# Editing a Binder for an Iron-Sulfur Flavoprotein

The target is an iron-sulfur flavoprotein from Eubacteriales; the sequence shown may be one domain of it.

Target sequence: MKVLVLNGSPKGDYSITLQTSLYLEKNFPEHKFHFLHVGRYIKSFEKDFSAVSDVITDVDLIIFSYPVYTFIAPSQLHRFIELLKTSGLNLSGKFVTQITTSKHFYDVTAHKYIQDNCQDLGMKYIKGLSADMDDLLTENGRKEAKKFFEYVCWSIEHDIYETIPNYTVTAKYLPVSAVTSSQDEKGGDVVIVTDYAKDDKQLNDMIDRFRAVLKYKSRIVNISEYPC

Starting binder, 92 residues: GSNFPDIVFMPLSILRKDGDKKKKRKYMKKLINVIHNVMVGPGSKMPEKDLEFILDYTDDPLEQLELALKYIDRNYGVKIRAIVIPYIDKNS

This is the structural model for those sequences.
């Protein structure tokens, strides 16, 4: 697999975050890594974007690599994203992820920014690695970096990526359009999955009330009744 | 298509914060294979290597479930919308 690392650090080669990608390059020699220091050399890419366009179209995976000190990605990386968006390049369907160094909750906004912009470009975004600055100094931090890259490779193999909207895992209310839809047709069954005991009266009453409101056919699948 | 989900998970006890690690893994294997059987077809199972990969990648049952649903969507072309009803503590 051909991998392009876009190093968004203004420090270029001296970025601690870049060390994670260099570690991955050494530990996965079957993959070919290319590095572009887009943070440090942003002015050069403003003048001549061909150094990016000549490489980015031929790679299988793009990795944004950058530090997060104050919740957001570096301004140089923001500028690079603008250049990508105005470049006319077709990046639709290309896999992309990111690697950051920070305290984990400090980089949530930065990760969201990169994800949103990549998805706007039609790219297949894979959940990034949020690492602490010292993680490569520890055996566990190095194991997590390898585990992350293995997940990226597995995801690409199966064409798995984050979607908008994502799969919904929590809802308090039925969607209004689903309730107000007068489709009395039996166009599909809703599968209701449960693990409750048959004598759990409160949970059974909840299921009965839910089915009473539901305008679609439903069936109950109790996983307790399935063999291991 | 329809905006209503294809699967609704009623409050599953395993989705609580605390639990025995071995019991959680056995439960999640069973849950994912039941989903695979229901959504793909009778007797259908996720390949063991991919199931183990999902379970090893994360300990969060919601993340494991989400990955399993994505796997089924991408490998079998079965689009799955799912809702998980949260467990509500009766003491609140």
């Amino acid at each position: 697999m051909k991998v392009l690392v876009l190093n968004g650090s203004p420090k270029g080669d001296y970025s601690i975050t870049l060390q994670t990608s260099l570690y991955l390059e050494k530990n996965f020699p079957e993959h070919k890594f290319h590095f572009l220091h887009v943070g440090r050399y942003i002015k050069s890419f403003e003048k001549d974007f061909s150094a990016v366009s000549d490489v980015i179209t031929d790679v299988d995976l793009i990795i944004f690599s950058y530090p997060v000190y104050t919740f957001i990605a570096p301004s140089q990386l923001h500028r690079f994203i603008e250049l990508l968006k105005t470049s006319g390049l077709n990046l639709s369907g290309k896999f992309v992820t990111q690697i950051t160094t920070s305290k984990h909750f400090y980089d949530v906004t930065a990760h969201k920014y990169i994800q949103d912009n990549c998805q706007d470009l039609g790219m297949k975004y894979i959940k990034g690695l949020s690492a602490d600055m010292d993680d490569l100094l520890t055996e566990n931090g190095r194991k997590e970096a390898k585990k992350f890259f293995e997940y990226v490779c597995w995801s690409i193999e199966h064409d798995i990526y984050e979607t908008i909207p994502n799969y919904t895992v929590t809802a308090k209310y039925l969607p209004v359009s689903a309730v107000t839809s007068s489709q009395d047709e039996k166009g599909g069954d809703v599968v209701i999955v449960t693990d409750y005991a048959k004598d759990d009266k409160q949970l059974n009453d909840m299921i009965d009330r839910f089915r009473a409101v539901l305008k679609y056919k439903s069936r109950i699948v109790n996983i307790s009744e399935y063999p291991c | 298509g329809s905006n209503f989900p294809d699967i609704v998970f009623m409050p599953l006890s395993i989705l609580r914060k605390d639990g025995d690690k071995k019991k959680k893994r056995k439960y999640m294997k069973k849950l994912i294979n039941v989903i695979h059987n229901v959504m793909v077809g009778p007797g259908s199972k996720m390949p063991e290597k991919d199931l183990e990969f999902i379970l090893d990648y994360t300990d969060d049952p919601l993340e494991q479930l989400e990955l399993a649903l994505k796997y089924i969507d991408r490998n079998y072309g079965v689009k799955i919308r799912a809702i998980v009803i949260p467990y509500i503590d009766k003491n609140s």

The starting design lays three helices and two strands against the target. On helix 1, L31 and V34 rest on the target's I223. On helix 2, F53 and I54 meet W154. On helix 3, K70 and R74 form salt bridges with E162 and D159. On strand 2, V84 pairs backbone to backbone with V169.

Everything said here about structure and binding is computed; none of it has been measured at the bench. Each trial edits the incumbent, the best design so far, and its edits are carried forward only if predicted binding improves.

## Trial 1: P5R and P86F

Do P5R and P86F together reduce the binder's predicted affinity for the target? Yes, affinity seems to decrease, and the incumbent stays.

P5, on strand 1, only grazes V190, and R5 finds no lasting partner. On strand 2, P86 rests on T170; F86 instead reaches I192, M206, I207 and F210. The binder shifts, and S13 loses its hydrogen bonds to D195. The new greasy contacts apparently don't repay what the shift costs.

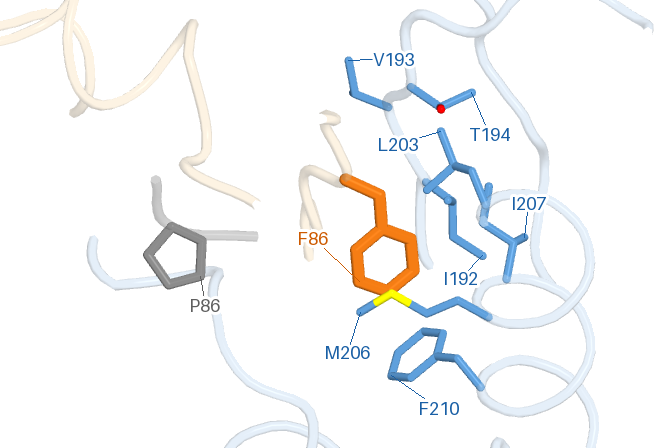
Close-up of P86F, old side chain gray, new one orange and target residues blue, including M206, I207 and F210, with the old binder laid onto the new pose. These views use one predicted model apiece and draw its polar contacts as dashes; the text follows the consensus of the predictions, so the two can differ.

## Trial 2: L67E and R74E

Give me a call on L67E with R74E: keep, cut, or indifferent? Cut; predicted binding worsens by a large margin.

Both residues sit on helix 3. L67 packs against Y151, while R74 forms a salt bridge with D159 and lies along I160 and Y161. With both edits in, the model can't place either glutamate reliably, so the new contacts are unknown. A likely reason is charge: E74 would bring a negative group towards the negative D159.

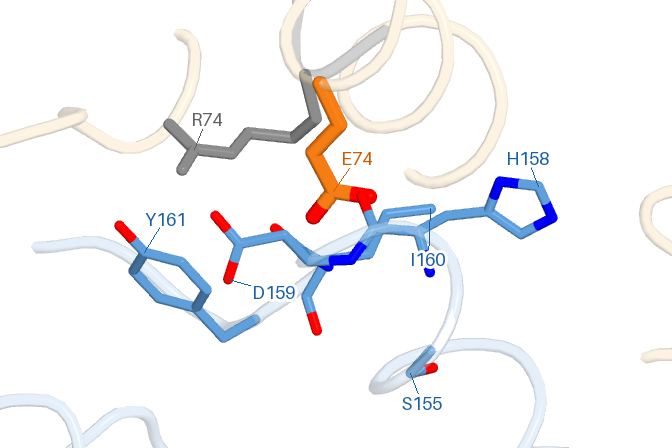
Close-up of R74E near H158, D159, I160 and Y161, with the variant laid onto the earlier design's pose.

## Trial 3: S13N, F53L, E66Q and K70A

Up, down, or flat: predicted binding after S13N, F53L, E66Q and K70A? Down.

In the loop after strand 1, S13 hydrogen-bonds to D195; N13 has no stable contact. On helix 2, L53 keeps Y151 and W154 but loses E150. On helix 3, Q66 gives up a hydrogen bond to N166, and A70 keeps I160 but not the salt bridge with E162. Lost polar contacts probably contribute, though four edits at once hide their shares.

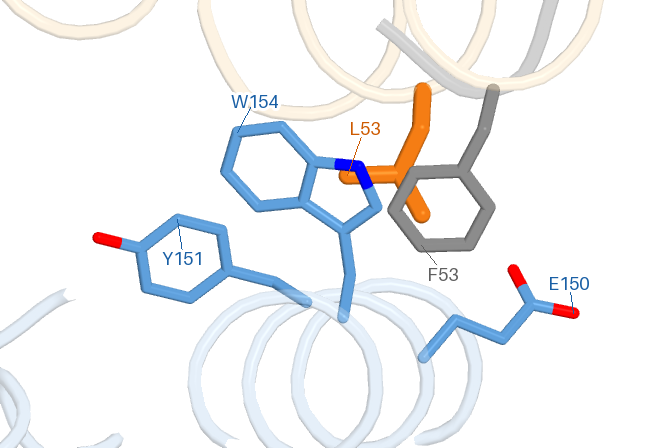
Close-up of F53L beside E150, Y151 and W154.

## Trial 4: E63L, E66I, L69D and N75Q

I hope you don't mind my asking, but do E63L, E66I, L69D and N75Q reduce how well the binder is predicted to hold onto the target? Yes, the hold is reduced.

All four lie on helix 3. L63, I66 and D69 make no stable contact, and E66's hydrogen bond to N166 disappears. Q75 does gain one to the backbone of H158, where N75 made only slight contact. I66 cannot replace a side-chain hydrogen bond, which may be part of the loss.

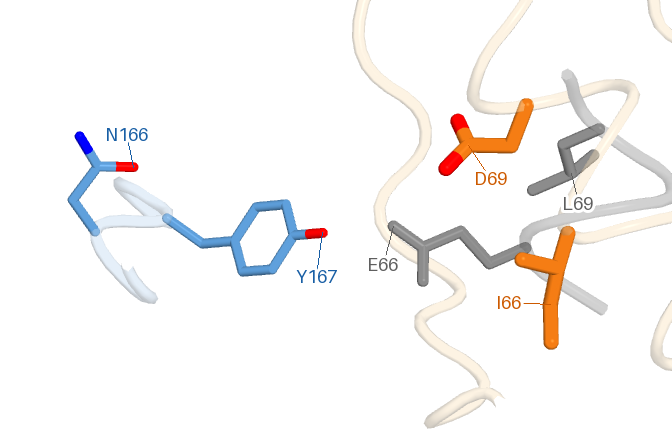
Close-up of E66I and L69D beside N166 and Y167.

## Trial 5: R74H and P86T

Do R74H and P86T reduce the binder's predicted affinity? Yes, affinity seems to decrease.

H74 still hydrogen-bonds to the backbone of D159 and packs on D159, I160 and Y161, but the salt bridge is gone. T86 loses contact with T170. The binder also shifts, costing S13 its bonds to D195, while F9 gains K172 and Y173. Histidine's weaker positive charge may matter, but P86T is not separated from it.

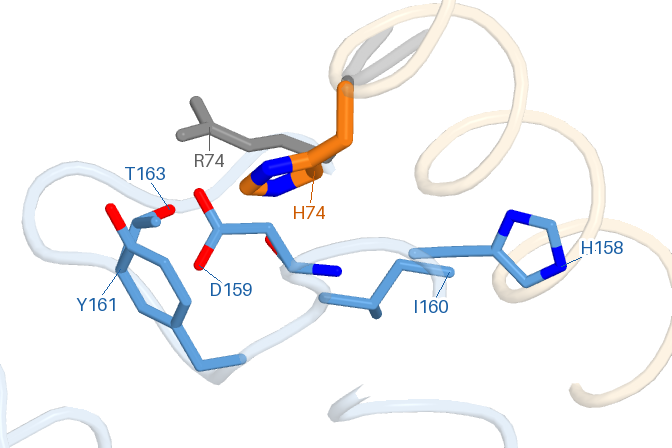
Close-up of R74H near H158, D159, I160 and Y161, with the old binder laid onto the new pose.

## Trial 6: P5R, D6F, I7A and N75Q

Give me a call on P5R, D6F, I7A and N75Q: keep, cut, or indifferent? Keep; predicted binding improves, and all four edits join the incumbent.

Three fall on strand 1, where the old residues touch the target only lightly. R5 now packs on V190 and Y216 and pairs backbone to backbone with V191. F6 covers V191 and V193, A7 pairs with the same two valines, and F9 gains L203, M206 and I207. On helix 3, Q75 bonds to the backbone of H158. The strand pairing plausibly helps, but no single edit earns the credit.

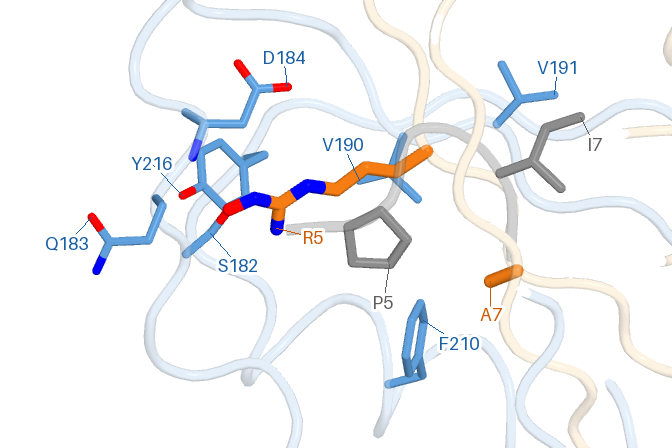
Close-up of P5R and I7A near V190, V191, F210 and Y216.

## Trial 7: R5F, F6H, L67F and A82R

Up, down, or flat: predicted binding after R5F, F6H, L67F and A82R? Down, and far down.

F5 leaves V190, Y216 and the pairing with V191 for V179. H6 keeps V191 but loses V193. F67 still packs on Y151. On strand 2, A82 pairs backbone to backbone with T168 and T170; R82 only brushes that stretch. Losing pairing on both strands may explain much of the drop, though the edits are not tested apart.

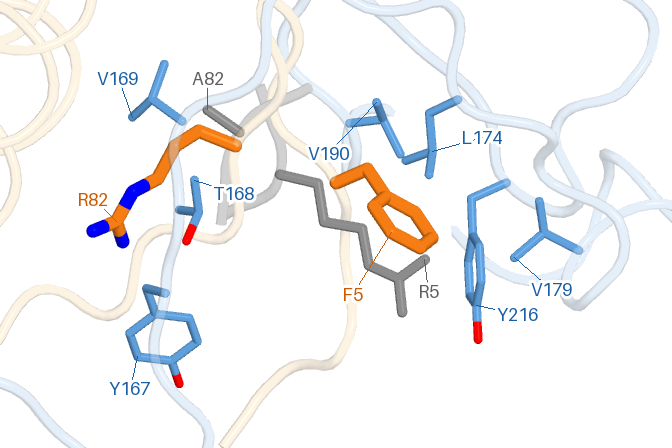
Close-up of R5F and A82R, with V179, V190, Y216 and T168 among the target residues drawn.

## Trial 8: N3Q and I80W

I hope you don't mind my asking, but do N3Q and I80W reduce how well the binder is predicted to hold on? No, the hold becomes firmer, and both edits join the incumbent.

Position 3, on strand 1, has no stable contact before or after. On strand 2, I80 makes light contact with Y167 and T168, whereas W80 packs on Y167, T168 and V169. Nearby, E66 gains a hydrogen bond to the backbone of V169. The broad aromatic ring probably suits this surface, although N3Q was not tested separately.

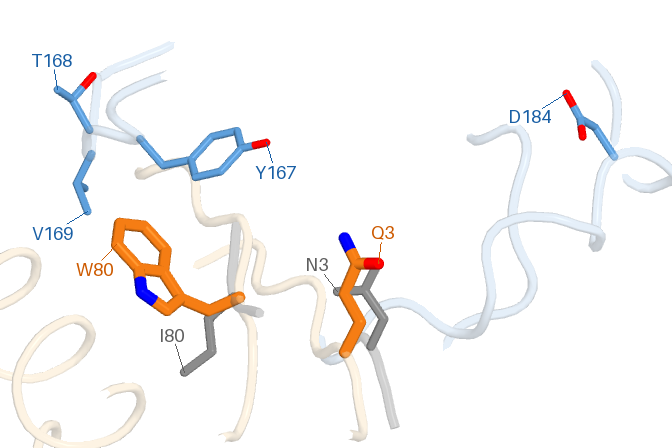
Close-up of I80W and N3Q, with Y167, T168, V169 and D184 drawn.

## Trial 9: Y57W and I83N

Do Y57W and I83N reduce the binder's predicted affinity? No, affinity seems steady, and the incumbent stays.

On helix 2, W57 keeps Y151 but loses K147, including a backbone hydrogen bond. On strand 2, N83 still packs on K172 and adds a hydrogen bond to T170. Elsewhere, Y87 loses its bond to the backbone of D195, while L67 gains W154. Gains and losses may simply cancel.

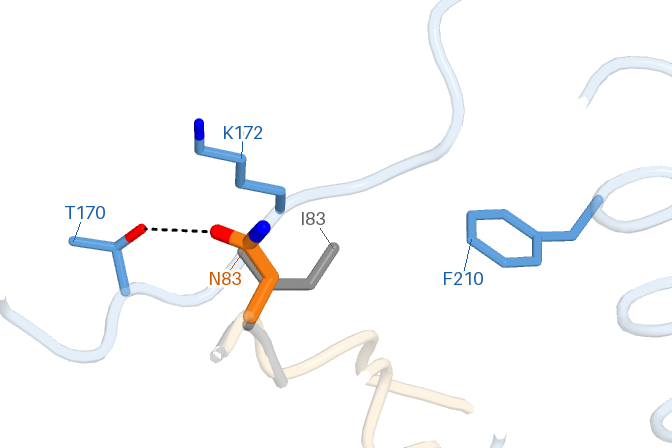
Close-up of I83N near T170, K172 and F210.

## Trial 10: A7M and F9T

Give me a call on A7M and F9T: keep, cut, or indifferent? Indifferent; predicted binding is flat, so neither is carried forward.

Both sit on strand 1. M7 keeps A7's pairing with V191 and V193 and its packing on F210. T9 gives up I192, M206, I207 and F210, but keeps L203 and the pairing with V193, and hydrogen-bonds to T194. The preserved backbone pairing may help the strand tolerate a smaller, more polar side chain.

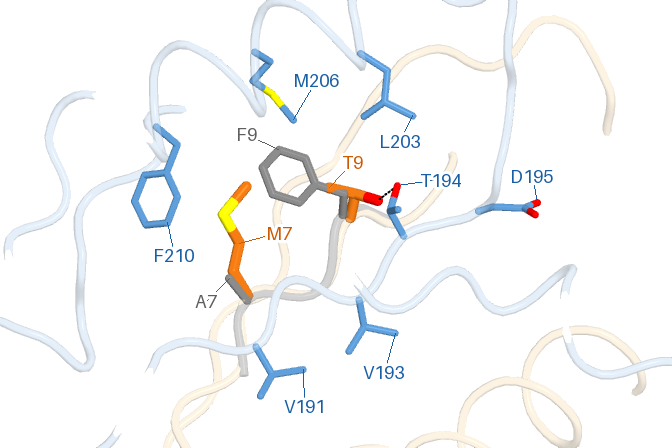
Close-up of F9T and A7M, with V193, T194, L203 and F210 among the target residues drawn.

## Trial 11: W80M and A82I

Up, down, or flat: predicted binding after W80M and A82I? Down, by a large margin.

On strand 2, M80 keeps Y167 and gains backbone pairing with N166 and T168, but stops packing on T168 and V169. I82 pairs with T168 and T170 and packs on V169. E66 loses its contacts with T168 and V169. The loss of the tryptophan ring may hurt, yet the added pairing makes so large a drop hard to explain from contacts alone.

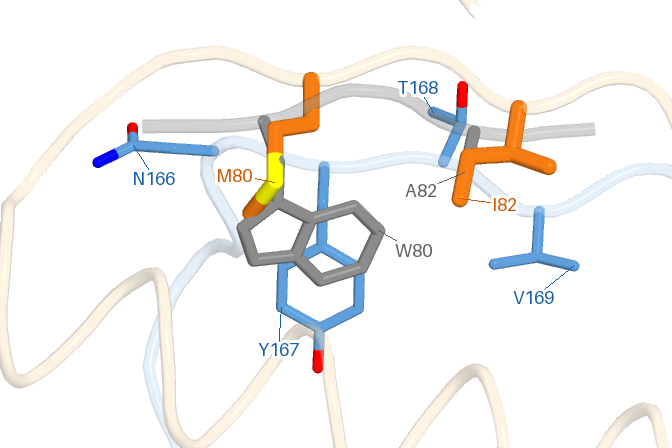
Close-up of W80M and A82I near N166, Y167, T168 and V169.

## Trial 12: R5N, A7I, Q75K and W80I

I hope you don't mind my asking, but do R5N, A7I, Q75K and W80I reduce the predicted hold on the target? Yes, the hold is reduced.

N5 keeps its pairing with V191 but loses V190 and Y216. I7 keeps its pairing and adds V190 and L214. K75 loses the bond to H158's backbone, and I80 has no stable contact. Isoleucine lacks tryptophan's broad aromatic face, a probable part of the cost, but the four edits remain entangled.

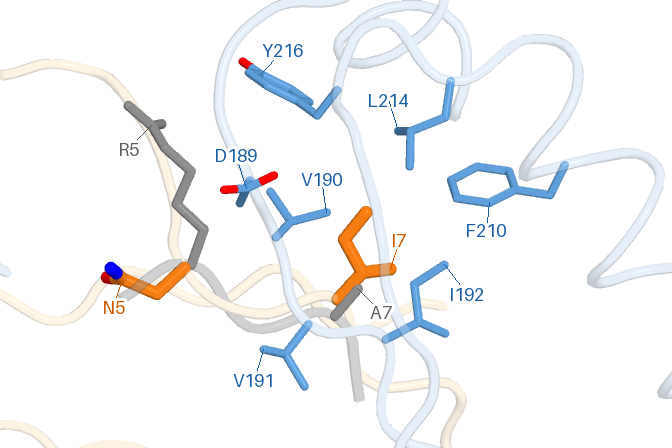
Close-up of A7I and R5N, with V190, V191, L214 and Y216 among the target residues drawn.

## Trial 13: L67F and L69N

Do L67F and L69N reduce the binder's predicted affinity? Yes, affinity seems to decrease greatly.

On helix 3, F67 packs on Y151 just as L67 does. L69 only grazes V169, and N69 only grazes T168. Farther off, R5 loses V190 and Y216, and Y57 loses its backbone bond to K147. F67's larger ring may fit poorly, but the contacts don't settle why the drop is so large.

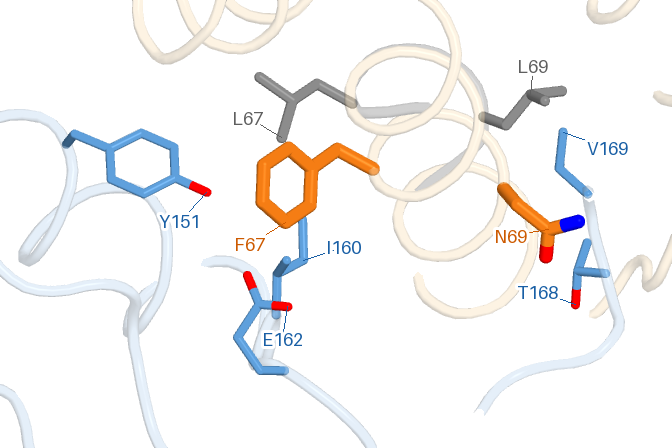
Close-up of L67F and L69N, with Y151, T168 and V169 among the target residues drawn.

## Trial 14: R74S and Y87Q

Give me a call on R74S and Y87Q: keep, cut, or indifferent? Indifferent; predicted binding is flat.

S74 drops the salt bridge with D159 and the packing on I160 and Y161, keeping only a hydrogen bond to the backbone of H158. On strand 2, Q87 holds L203 but loses M206 and the bond to D195's backbone. R74 also sits near the like-charged K124, which may offset some of its salt bridge's value.

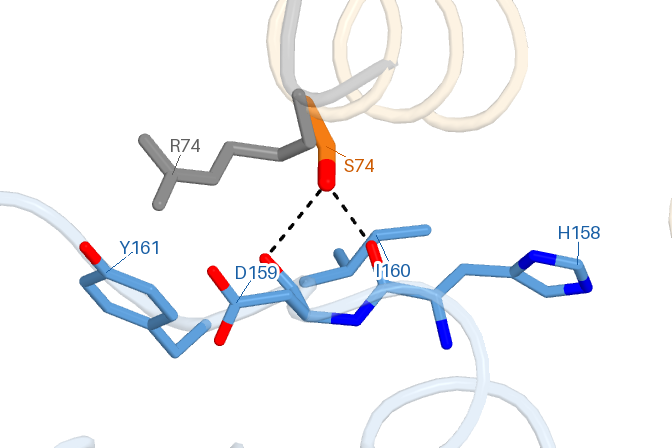
Close-up of R74S near H158, D159, I160 and Y161.

## Trial 15: V8I, L62D, K70E and Y71L

Up, down, or flat: predicted binding after V8I, L62D, K70E and Y71L? Down, and far down; the incumbent stays.

On strand 1, I8 packs on V193 as V8 does. The rest lie on helix 3. D62 trades V169 for a salt bridge with K172. E70 loses K70's salt bridge with E162 and its bond to N166. L71 keeps W154 and H158 but loses I160. Placing E70 near E162 probably hurts, since like charges repel, but its share is unknown.

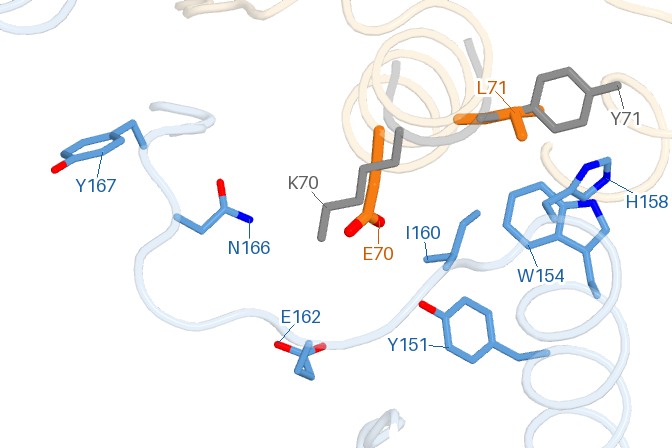
Close-up of Y71L and K70E, with W154, I160, E162 and N166 among the target residues drawn.

## The final design

The overall best is the incumbent set in trial 8, carrying N3Q, P5R, D6F, I7A, N75Q and I80W. Its binding is predicted to be far stronger than the starting design's.

Final binder: GSQFRFAVFMPLSILRKDGDKKKKRKYMKKLINVIHNVMVGPGSKMPEKDLEFILDYTDDPLEQLELALKYIDRQYGVKWRAIVIPYIDKNS

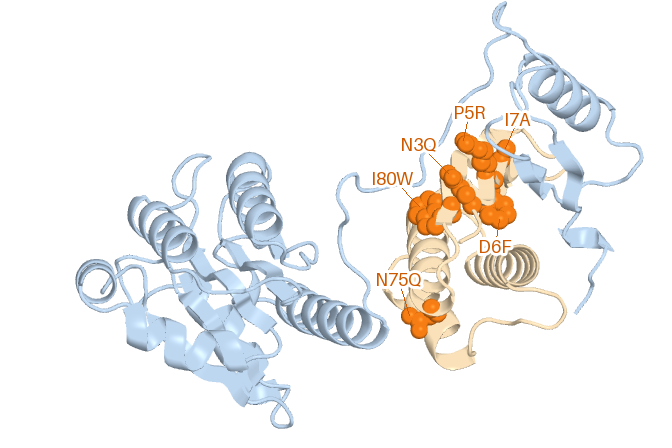
The whole final complex, target pale blue and binder pale orange, with side chains that differ from the start as orange spheres.

## What this target wants from a binder

The predictions favor a strand 1 that pairs with V191 and V193. R5 adds packing on V190 and Y216, and replacing it with phenylalanine or asparagine accompanies losses. Positions 7 and 9 look more forgiving: methionine and threonine there, tried together, leave binding flat.

On strand 2, position 80 favors a broad aromatic over Y167, T168 and V169; every set that removes W80 fares worse. A small residue at 82 is the safer choice, since both sets that enlarge it fall sharply.

On helices 1 and 2, the model favors greasy side chains, with L31 and V34 on I223, and F53 and I54 on W154. Position 57 accepts either tyrosine or tryptophan in the one set tried.

On helix 3, the predictions favor leucine at 67, against Y151, and lysine at 70, facing E162. Glutamine at 75 can reach H158's backbone, though it appears in both a weaker and a stronger set. Position 74 tolerates serine, so its salt bridge seems dispensable, but glutamate beside D159 is best avoided. More generally, avoid negative charge near D159 and E162, and don't count on extra contacts to make up for a shifted pose. Most of these edits were tried in company, so each lesson is a lead to test singly.